Designing a minibinder against a Bacteroidota nucleotidyltransferase domain-containing protein

Target sequence: MDLISQNISQIRALCDQYHVRYLFAFGSAVRNDLKAGSDVDFLVDFESSDPIIYSDNYFALKFNLQQLFDRPIDLLEMKALSNQFIKQRIDQTKVLVYGRGN

Starting binder sequence: NDEETIILLQHFIPLLKRLLKKYREDGNEQVKELAEIAIMEMIRLLSKSTDSSPEMEKLKAEASEIFKEAEEVLR

This is the structural model for those sequences.
């Protein structure tokens, strides 16, 4: 059972509320091998780079996703991925959850 | 895992620096709250890491420096 699919409407509502440009899921959430208490990994890009607006939206999104999934959330910023090996590995497994590109 | 912890710390350190700079400029209580949240997240990440790689040790040193600045700025 895919936790992302079960909660997709709520996830998309949160992304709209907190001005997310793109949200991807990756890691164990995509591989369908989550255990109780496992972290859920997201890669996010926000509309604003203003530090106050960005920080408010980042933490609000993270907190609300943790409430929704009842488990820890690792919310990685797309612009912070500078290691090409890590970025390439995430790009190979990531699944688009929110954003344009249907 | 430790790769994600490194990425998150590399994100939070410059973010905290920008928030502290902004707070020093205008004393906005919302900015202080955001900085405190970022600090708590950094402490959580540091406490869960068992990685002793050179990259993690560098990030620990950078975090220690910014925590000293945060104590001065936020108090």
């Amino acid at each position: 059972m895919d936790l992302i699919s079960q909660n997709i409407s709520q996830i998309r509502a949160l992304c709209d509320q907190y001005h997310v440009r793109y949200l991807f899921a990756f890691g164990s959430a995509v591989r369908n091998d989550l255990k109780a208490g496992s972290d859920v990994d997201f890669l996010v890009d926000f509309e604003s780079s203003d530090p106050i607006i960005y920080s408010d939206n980042y933490f609000a999104l993270k907190f609300n996703l943790q409430q929704l999934f009842d488990r820890p959330i690792d919310l990685l910023e797309m612009k912070a991925l500078s290691n090409q090996f890590i970025k390439q590995r995430i790009d190979q497994t990531k699944v688009l959850v929110y954003g344009r590109g249907n | 895992n430790d790769e994600e912890t490194i990425i998150l710390l590399q994100h939070f350190i410059p973010l905290l620096k920008r928030l502290l700079k902004k707070y020093r400029e205008d004393g906005n209580e919302q900015v202080k709250e955001l900085a405190e949240i970022a600090i708590m997240e950094m402490i959580r990440l540091l406490s869960k890491s068992t990685d002793s790689s050179p990259e993690m040790e560098k990030l620990k040193a950078e975090a220690s420096e910014i925590f000293k600045e945060a104590e001065e700025v936020l108090r």

All structures and binding outcomes here are computed, and none was checked by experiment.

1. The first variant combined three binder swaps: Asn1→Asp, Ile7→Glu and Leu15→Phe. Asn1, at the chain's tip, had no lasting contact. In helix 1, Ile7 had rested against target Leu76, Leu81 and Ile86, and Leu15 against target Tyr54. The set was expected to reduce affinity greatly, and no reliable binding mode emerged. A charge in the hydrophobic patch around Ile7 was a plausible cause, though not an isolated one.

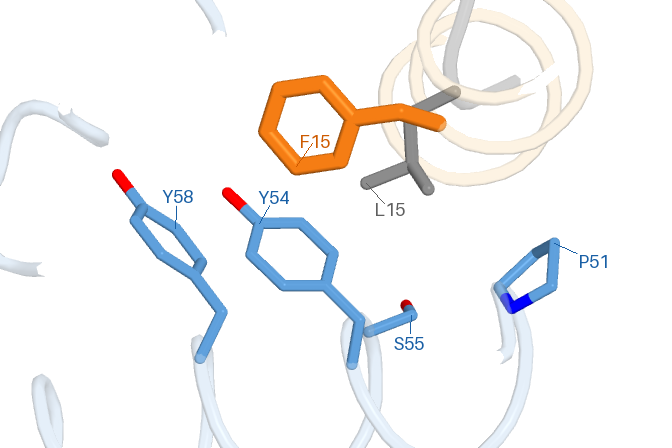
Leu15→Phe near target Pro51, Tyr54, Ser55 and Tyr58, with the old side chain gray, the new one orange and target residues blue. Throughout, dashed lines are the polar contacts of just the one model drawn; the text counts only contacts that most of the models share.

2. Ile37→Val and Arg44→Lys changed helix 2, where Ile37 had touched target Phe59 and Arg44 had sat near the like-charged target Lys62. Predicted affinity was essentially unchanged, so the starting design stayed. Val37 touched target Phe59 and Phe63, while Lys44 found no steady partner. Both swaps kept the original chemistry, which probably explained the small effect.

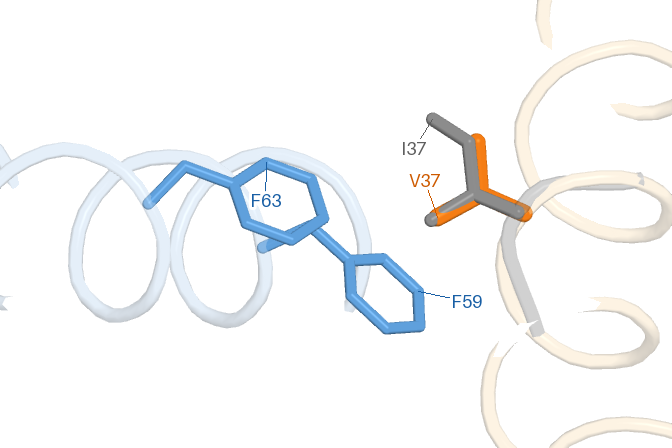
Ile37→Val beside target Phe59 and Phe63.

3. Glu41→Lys and Lys48→Tyr replaced helix 2 residues that had formed salt bridges with target Lys62 and Asp39, respectively. A large drop in affinity was expected, and the binder could not be placed with confidence. Neither ion pair could survive these swaps, and Lys41 would probably have repelled target Lys62.

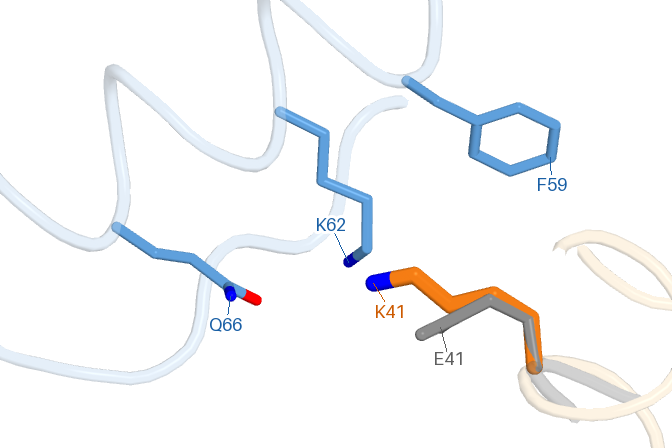
Glu41→Lys, laid onto the earlier design's pose, near target Phe59, Lys62 and Gln66.

4. Ala38→Arg was paired with Glu41→Lys. Ala38, in helix 2, had lain against target Phe59, and Glu41 had paired with target Lys62. This variant was expected to reduce affinity sharply and gave no dependable complex. Crowding by the long arginine and added positive charge near target Lys62 were both possible reasons.

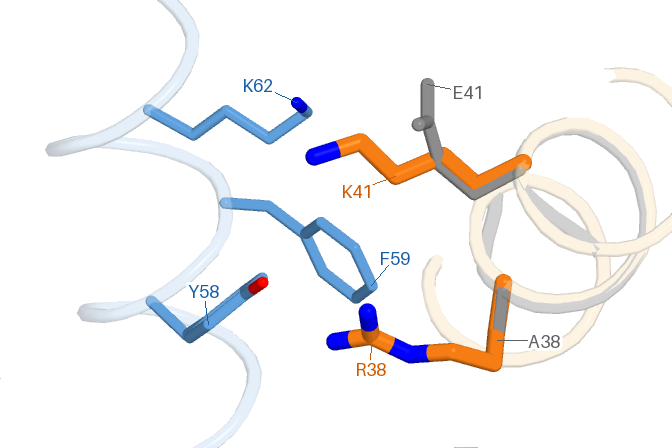
Ala38→Arg and Glu41→Lys, laid onto the earlier design's pose, near target Tyr58, Phe59 and Lys62.

5. Next came Glu3→Arg with Ala38→Leu. Glu3, early in helix 1, had touched target Ile86 and formed a salt bridge with target Arg89, while Ala38 had met target Phe59. Expected affinity fell steeply, and the binder's position was uncertain. The charge reversal likely turned attraction into repulsion, and leucine may have been too large for the alanine's space.

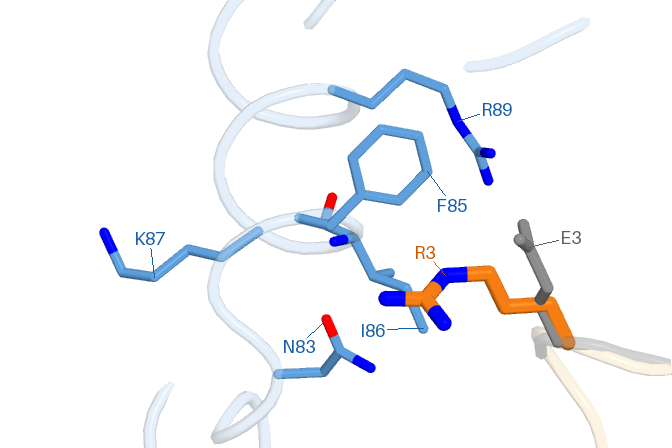
Glu3→Arg, laid onto the earlier design's pose, near target Phe85, Ile86 and Arg89.

6. His11→Leu, Pro14→Tyr and Leu15→Phe altered the middle of helix 1. His11 had hydrogen-bonded to target Tyr54 and touched target Glu77 and Ala80, Pro14 had no steady contact, and Leu15 had met target Tyr54. The combination was expected to enhance affinity and became the best design so far.

Leu11 lay against target Tyr58, Glu77 and Ala80, Tyr14 grazed target Pro51, and Phe15 spread across target Tyr54, Ser55, Tyr58 and Phe59. Elsewhere, binder Gln30 gained a hydrogen bond to target Asp56, and binder Leu8 lost contact with target Asp74. Fuller coverage of the target's aromatic rings probably outweighed the lost histidine bond, and removing proline may have steadied the helix. The presence of Phe15 here also suggested that it had not been the main problem in variant 1.

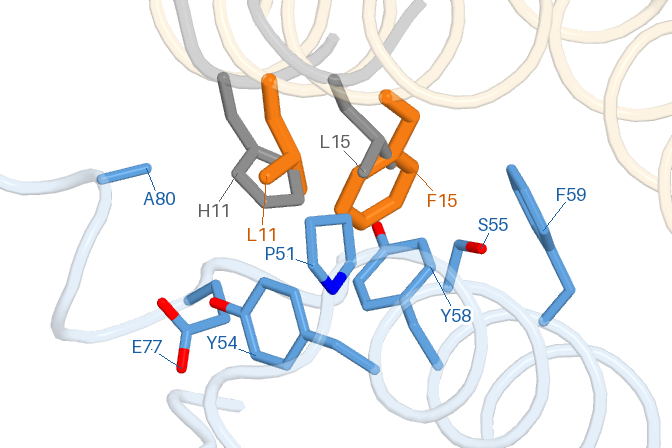
His11→Leu and Leu15→Phe among target Tyr54, Ser55, Tyr58, Phe59, Glu77 and Ala80.

7. Phe15→His and Leu34→Met followed. Phe15 had covered target Tyr54, Ser55, Tyr58 and Phe59, and Leu34, in helix 2, had touched target Asp56. Together they were expected to reduce affinity greatly, with no trustworthy placement of the binder. The smaller, more polar histidine probably suited the aromatic patch poorly, although methionine may have contributed.

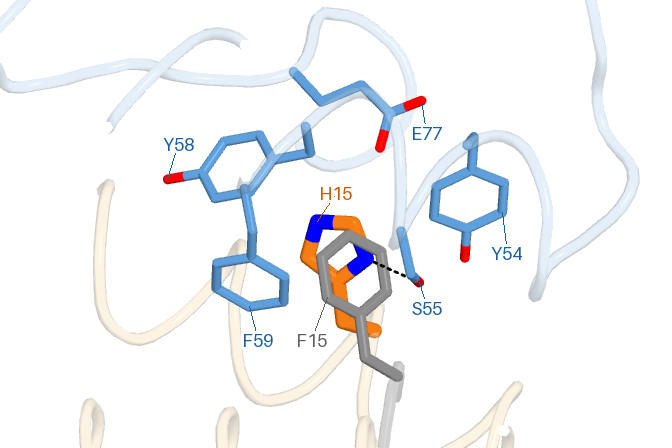
Phe15→His near target Tyr54, Ser55, Tyr58 and Phe59.

8. Leu8→Glu changed only a helix 1 residue that had leaned on target Leu76. The swap was expected to reduce affinity, and the modelled arrangement was unreliable. A carboxylate was likely a poor partner for leucine, especially with the acidic target Asp74 nearby.

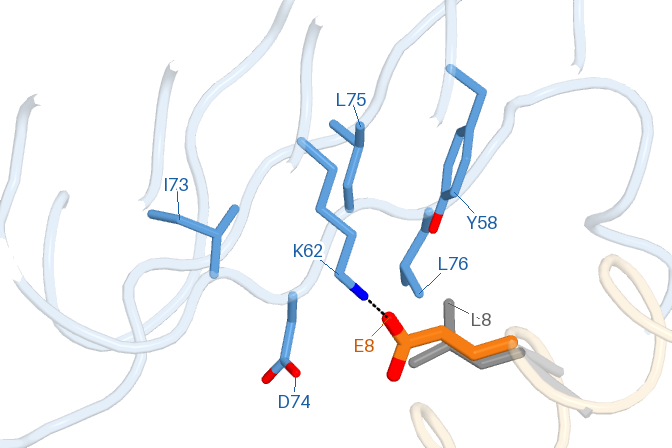
Leu8→Glu near target Asp74, Leu75 and Leu76.

9. Gln30→Met replaced the helix 2 side chain that had hydrogen-bonded to target Asp56. On its own it was expected to reduce affinity markedly, and no convincing complex formed. Methionine cannot donate that hydrogen bond, so the target's carboxylate may have been left without a polar partner.

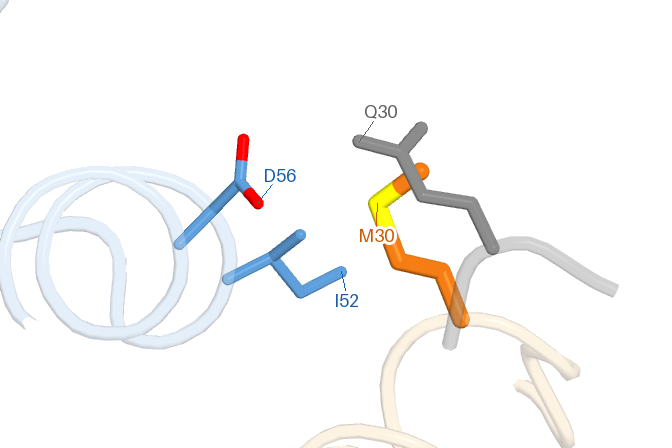
Gln30→Met near target Ile52 and Asp56.

10. This variant carried Glu4→Gln, Leu8→Phe and Leu34→Val. Glu4, in helix 1, had touched target Leu76 and sat near the like charges of target Asp41 and Asp74. Leu8 had also touched target Leu76, and Leu34 target Asp56. The three swaps were expected to reduce affinity.

Gln4 hydrogen-bonded to target Asp74, Phe8 met target Asp74, Leu75 and Leu76, and Val34 met target Ser55, Asp56 and Phe59. Binder Tyr14 and Phe15 also gained contacts, while binder Ile37 lost target Phe63. These mostly added contacts did not explain the decline.

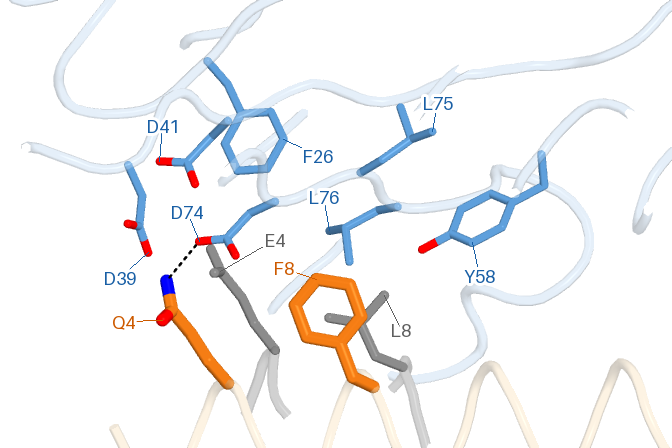
Glu4→Gln and Leu8→Phe near target Asp41, Asp74, Leu75 and Leu76.

11. Glu3→Ala, Glu4→Asp and Glu41→Phe were tried together. Glu3 had engaged target Ile86 and Arg89, and Glu4 had lain by target Asp41, Asp74 and Leu76. By this stage Glu41 only brushed target Phe59, Lys62 and Phe63. A large loss of affinity was expected, and the binding mode was unresolved. Removing the salt bridge to target Arg89 was one likely cost, and Asp4 kept a negative charge near the target's acids.

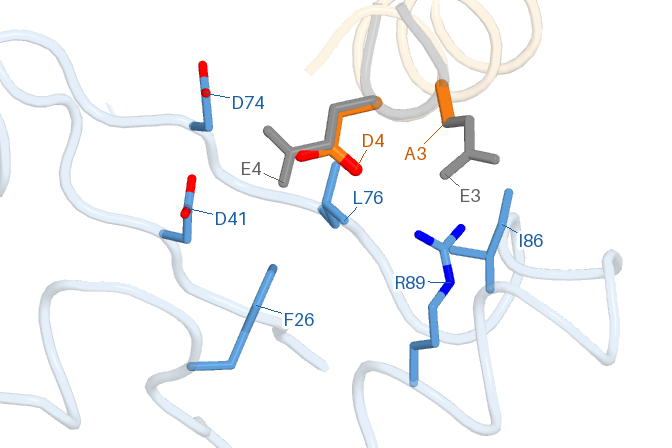
Glu3→Ala and Glu4→Asp, laid onto the earlier design's pose, near target Asp41, Asp74, Ile86 and Arg89.

12. Leu19→Tyr and Lys22→Ser changed two residues late in helix 1 that had both touched target Ile52. The pair was expected to enhance affinity greatly and was carried forward as the best design so far.

Tyr19 kept contact with target Ile52, reached target Ser55 and Phe59, and hydrogen-bonded to that serine. Ser22 only skimmed target Ile52, and binder Val31 lost it, while binder Tyr14 settled against target Pro51. Tyrosine's combination of ring and hydroxyl seemed well suited to this partly polar surface, though its share of the gain was not isolated.

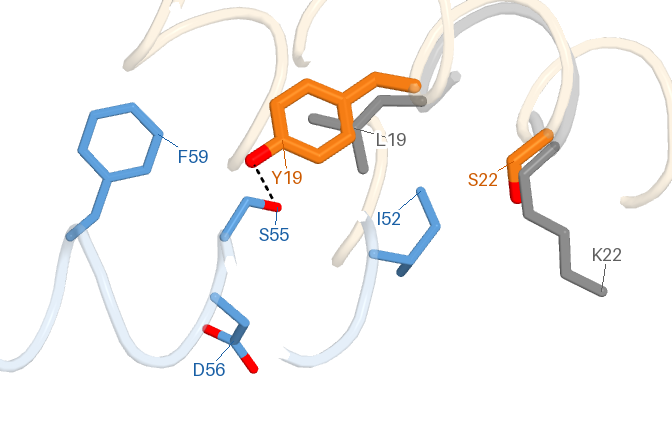
Leu19→Tyr and Lys22→Ser near target Ile52, Ser55, Asp56 and Phe59.

13. The next swaps were Tyr19→Phe, Gln30→Asp and Leu34→Met. Tyr19 had touched target Ile52 and Phe59 and hydrogen-bonded to target Ser55. Gln30 had hydrogen-bonded to target Asp56, which Leu34 also touched. Expected affinity dropped sharply, and the binder had no well-defined position. Phenylalanine lacked the hydroxyl, and Asp30 probably repelled target Asp56, so either could have mattered.

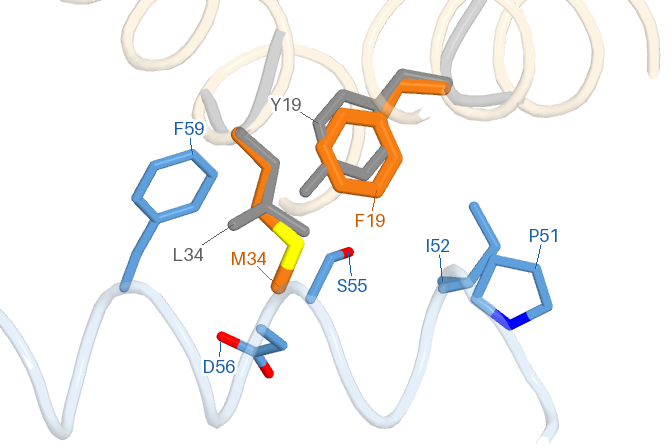
Tyr19→Phe and Leu34→Met, laid onto the earlier design's pose, near target Ile52, Ser55, Asp56 and Phe59.

14. Ile7→Glu was made alone, at a position that had contacted target Leu81 and Ile86. It was expected to reduce affinity greatly and yielded no credible complex. Burying a charge against these hydrocarbon side chains was the likely cost, which supported the reading of variant 1.

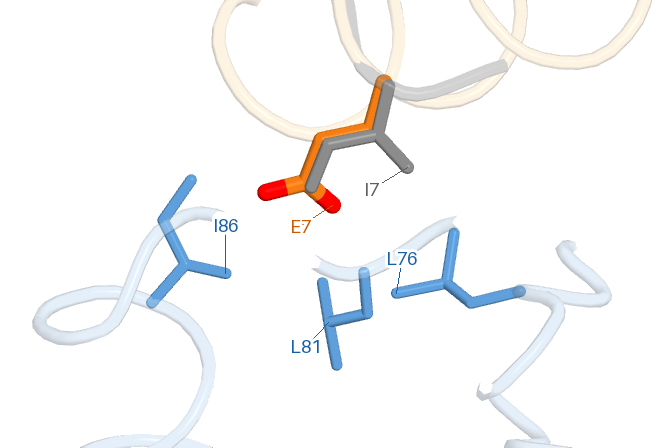
Ile7→Glu, laid onto the earlier design's pose, near target Leu76, Leu81 and Ile86.

15. Glu4→Ile was combined with Tyr19→Asn. Glu4 had been near target Asp41 and Asp74, and Tyr19 had spanned target Ile52, Ser55 and Phe59. The variant was expected to reduce affinity by a wide margin.

Ile4 touched target Asp74 and Leu76. Asn19 kept the hydrogen bond to target Ser55 but none of the ring's packing. Binder Ile7 also lost target Leu81, and binder Leu11 lost target Glu77. The hydrogen bond alone was apparently not enough at position 19, although Ile4 may have shared the blame.

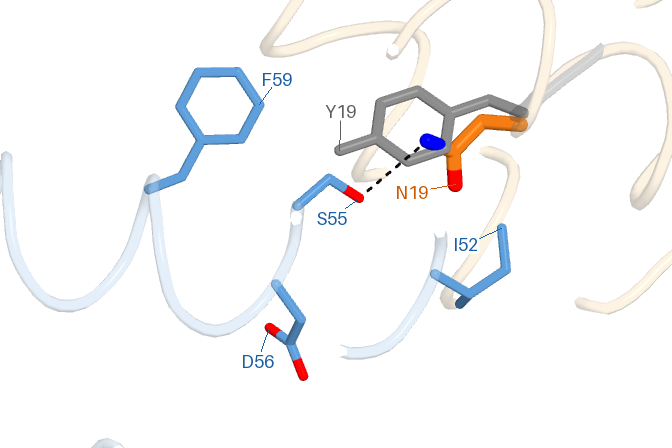
Tyr19→Asn near target Ile52, Ser55, Asp56 and Phe59.

16. Glu4→Lys, Phe12→Tyr and Leu34→Phe came next. Glu4 had faced target Asp41 and Asp74, Phe12 in helix 1 had rested on target Tyr58 and Phe59, and Leu34 had touched target Asp56. A large reduction in affinity was expected.

Lys4 nevertheless formed salt bridges with both aspartates, Tyr12 kept the old contacts and hydrogen-bonded to target Tyr58, and Phe34 stayed against target Asp56. Binder Gln30 lost its hydrogen bond to that aspartate, perhaps through crowding by Phe34. This echoed variant 9, but the contacts did not fully explain the decline.

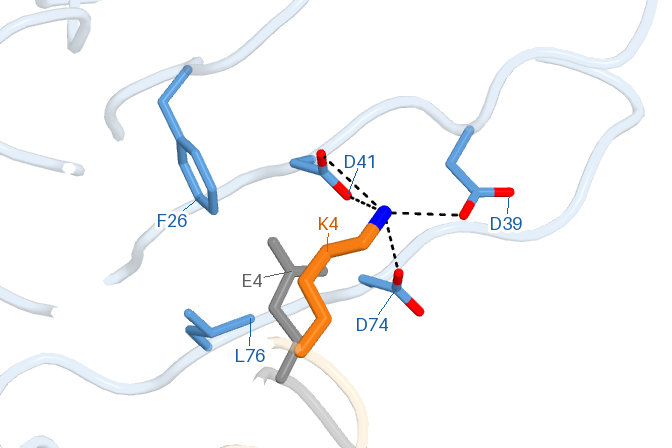
Glu4→Lys near target Asp41, Asp74 and Leu76.

17. Arg18→Val was a lone swap in helix 1, where the arginine had touched target Pro51. It was expected to enhance affinity, making this variant the best design so far. Val18 contacted both target Pro51 and Ile52. A compact hydrophobic side chain probably suited these nonpolar residues better than a long, charged one.

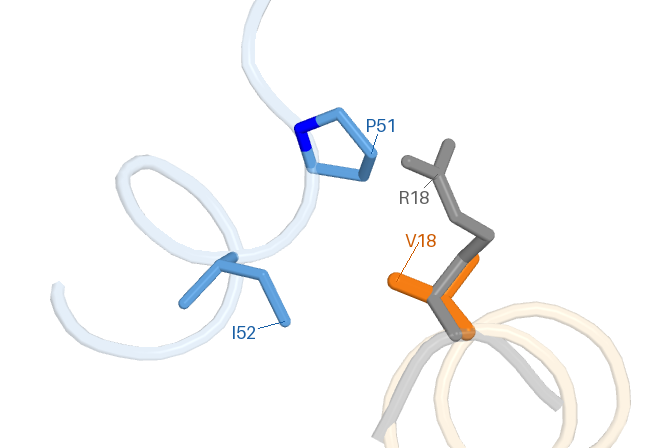
Arg18→Val beside target Pro51 and Ile52.

18. Ile7→Val, Glu41→Arg and Arg44→Ala were introduced together. Ile7 had touched target Leu76, Leu81 and Ile86, Glu41 had brushed target Phe59, Lys62 and Phe63, and Arg44 had sat near target Lys62. They were expected to reduce affinity severely, and the complex could not be modelled reliably. Valine may have underfilled the hydrophobic patch, and Arg41 probably brought a new positive charge toward target Lys62 even as Ala44 removed one.

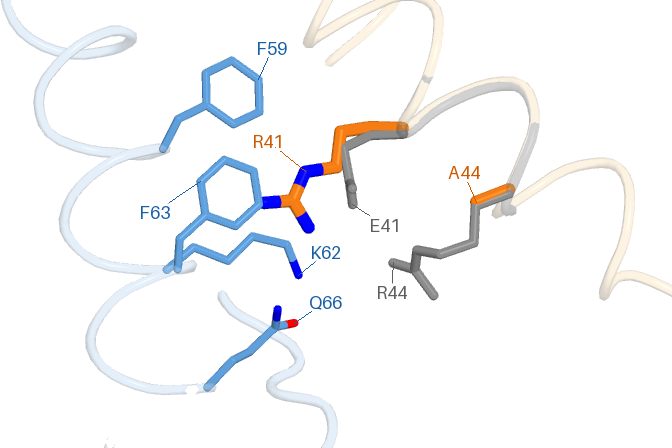
Glu41→Arg and Arg44→Ala, laid onto the earlier design's pose, near target Phe59, Lys62, Phe63 and Gln66.

The best design overall was variant 17, carrying His11→Leu, Pro14→Tyr, Leu15→Phe, Arg18→Val, Leu19→Tyr and Lys22→Ser. Its interface was modelled with confidence, and its predicted affinity was far above that of the starting design.

Final binder sequence: NDEETIILLQLFIYFLKVYLKSYREDGNEQVKELAEIAIMEMIRLLSKSTDSSPEMEKLKAEASEIFKEAEEVLR

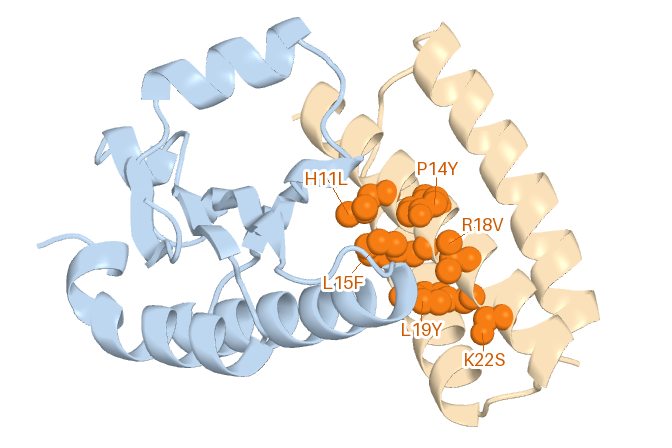
The whole final complex, with the target pale blue, the binder pale orange and side chains that differ from the start as orange spheres.

The predictions favored a largely hydrophobic face on binder helix 1. Leu11, Phe12 and Phe15 covered the target's aromatic patch of Tyr54, Tyr58 and Phe59, while Tyr14 and the compact Val18 met the target's Pro51–Ile52 edge. Position 19 did best with tyrosine, which offered both a ring and a hydrogen bond to target Ser55. Binder Ile7 and Leu8 supplied aliphatic partners for the patch of target Leu76, Leu81 and Ile86. In helix 2, isoleucine or valine at 37 and a small alanine at 38 suited target Phe59. The predictions also favored keeping binder Glu3 opposite target Arg89, and keeping binder Gln30, although its bond to target Asp56 was not seen in the final model.

The clearest things to avoid were glutamate at binder position 7 or 8 and methionine at 30. Positive charge at 41 and larger residues at 38 were also disfavored, though only ever in combination with other swaps. No variant that relieved the like-charge pairing at binder position 4 or 44 improved predicted affinity, and added contacts alone did not guarantee a better design.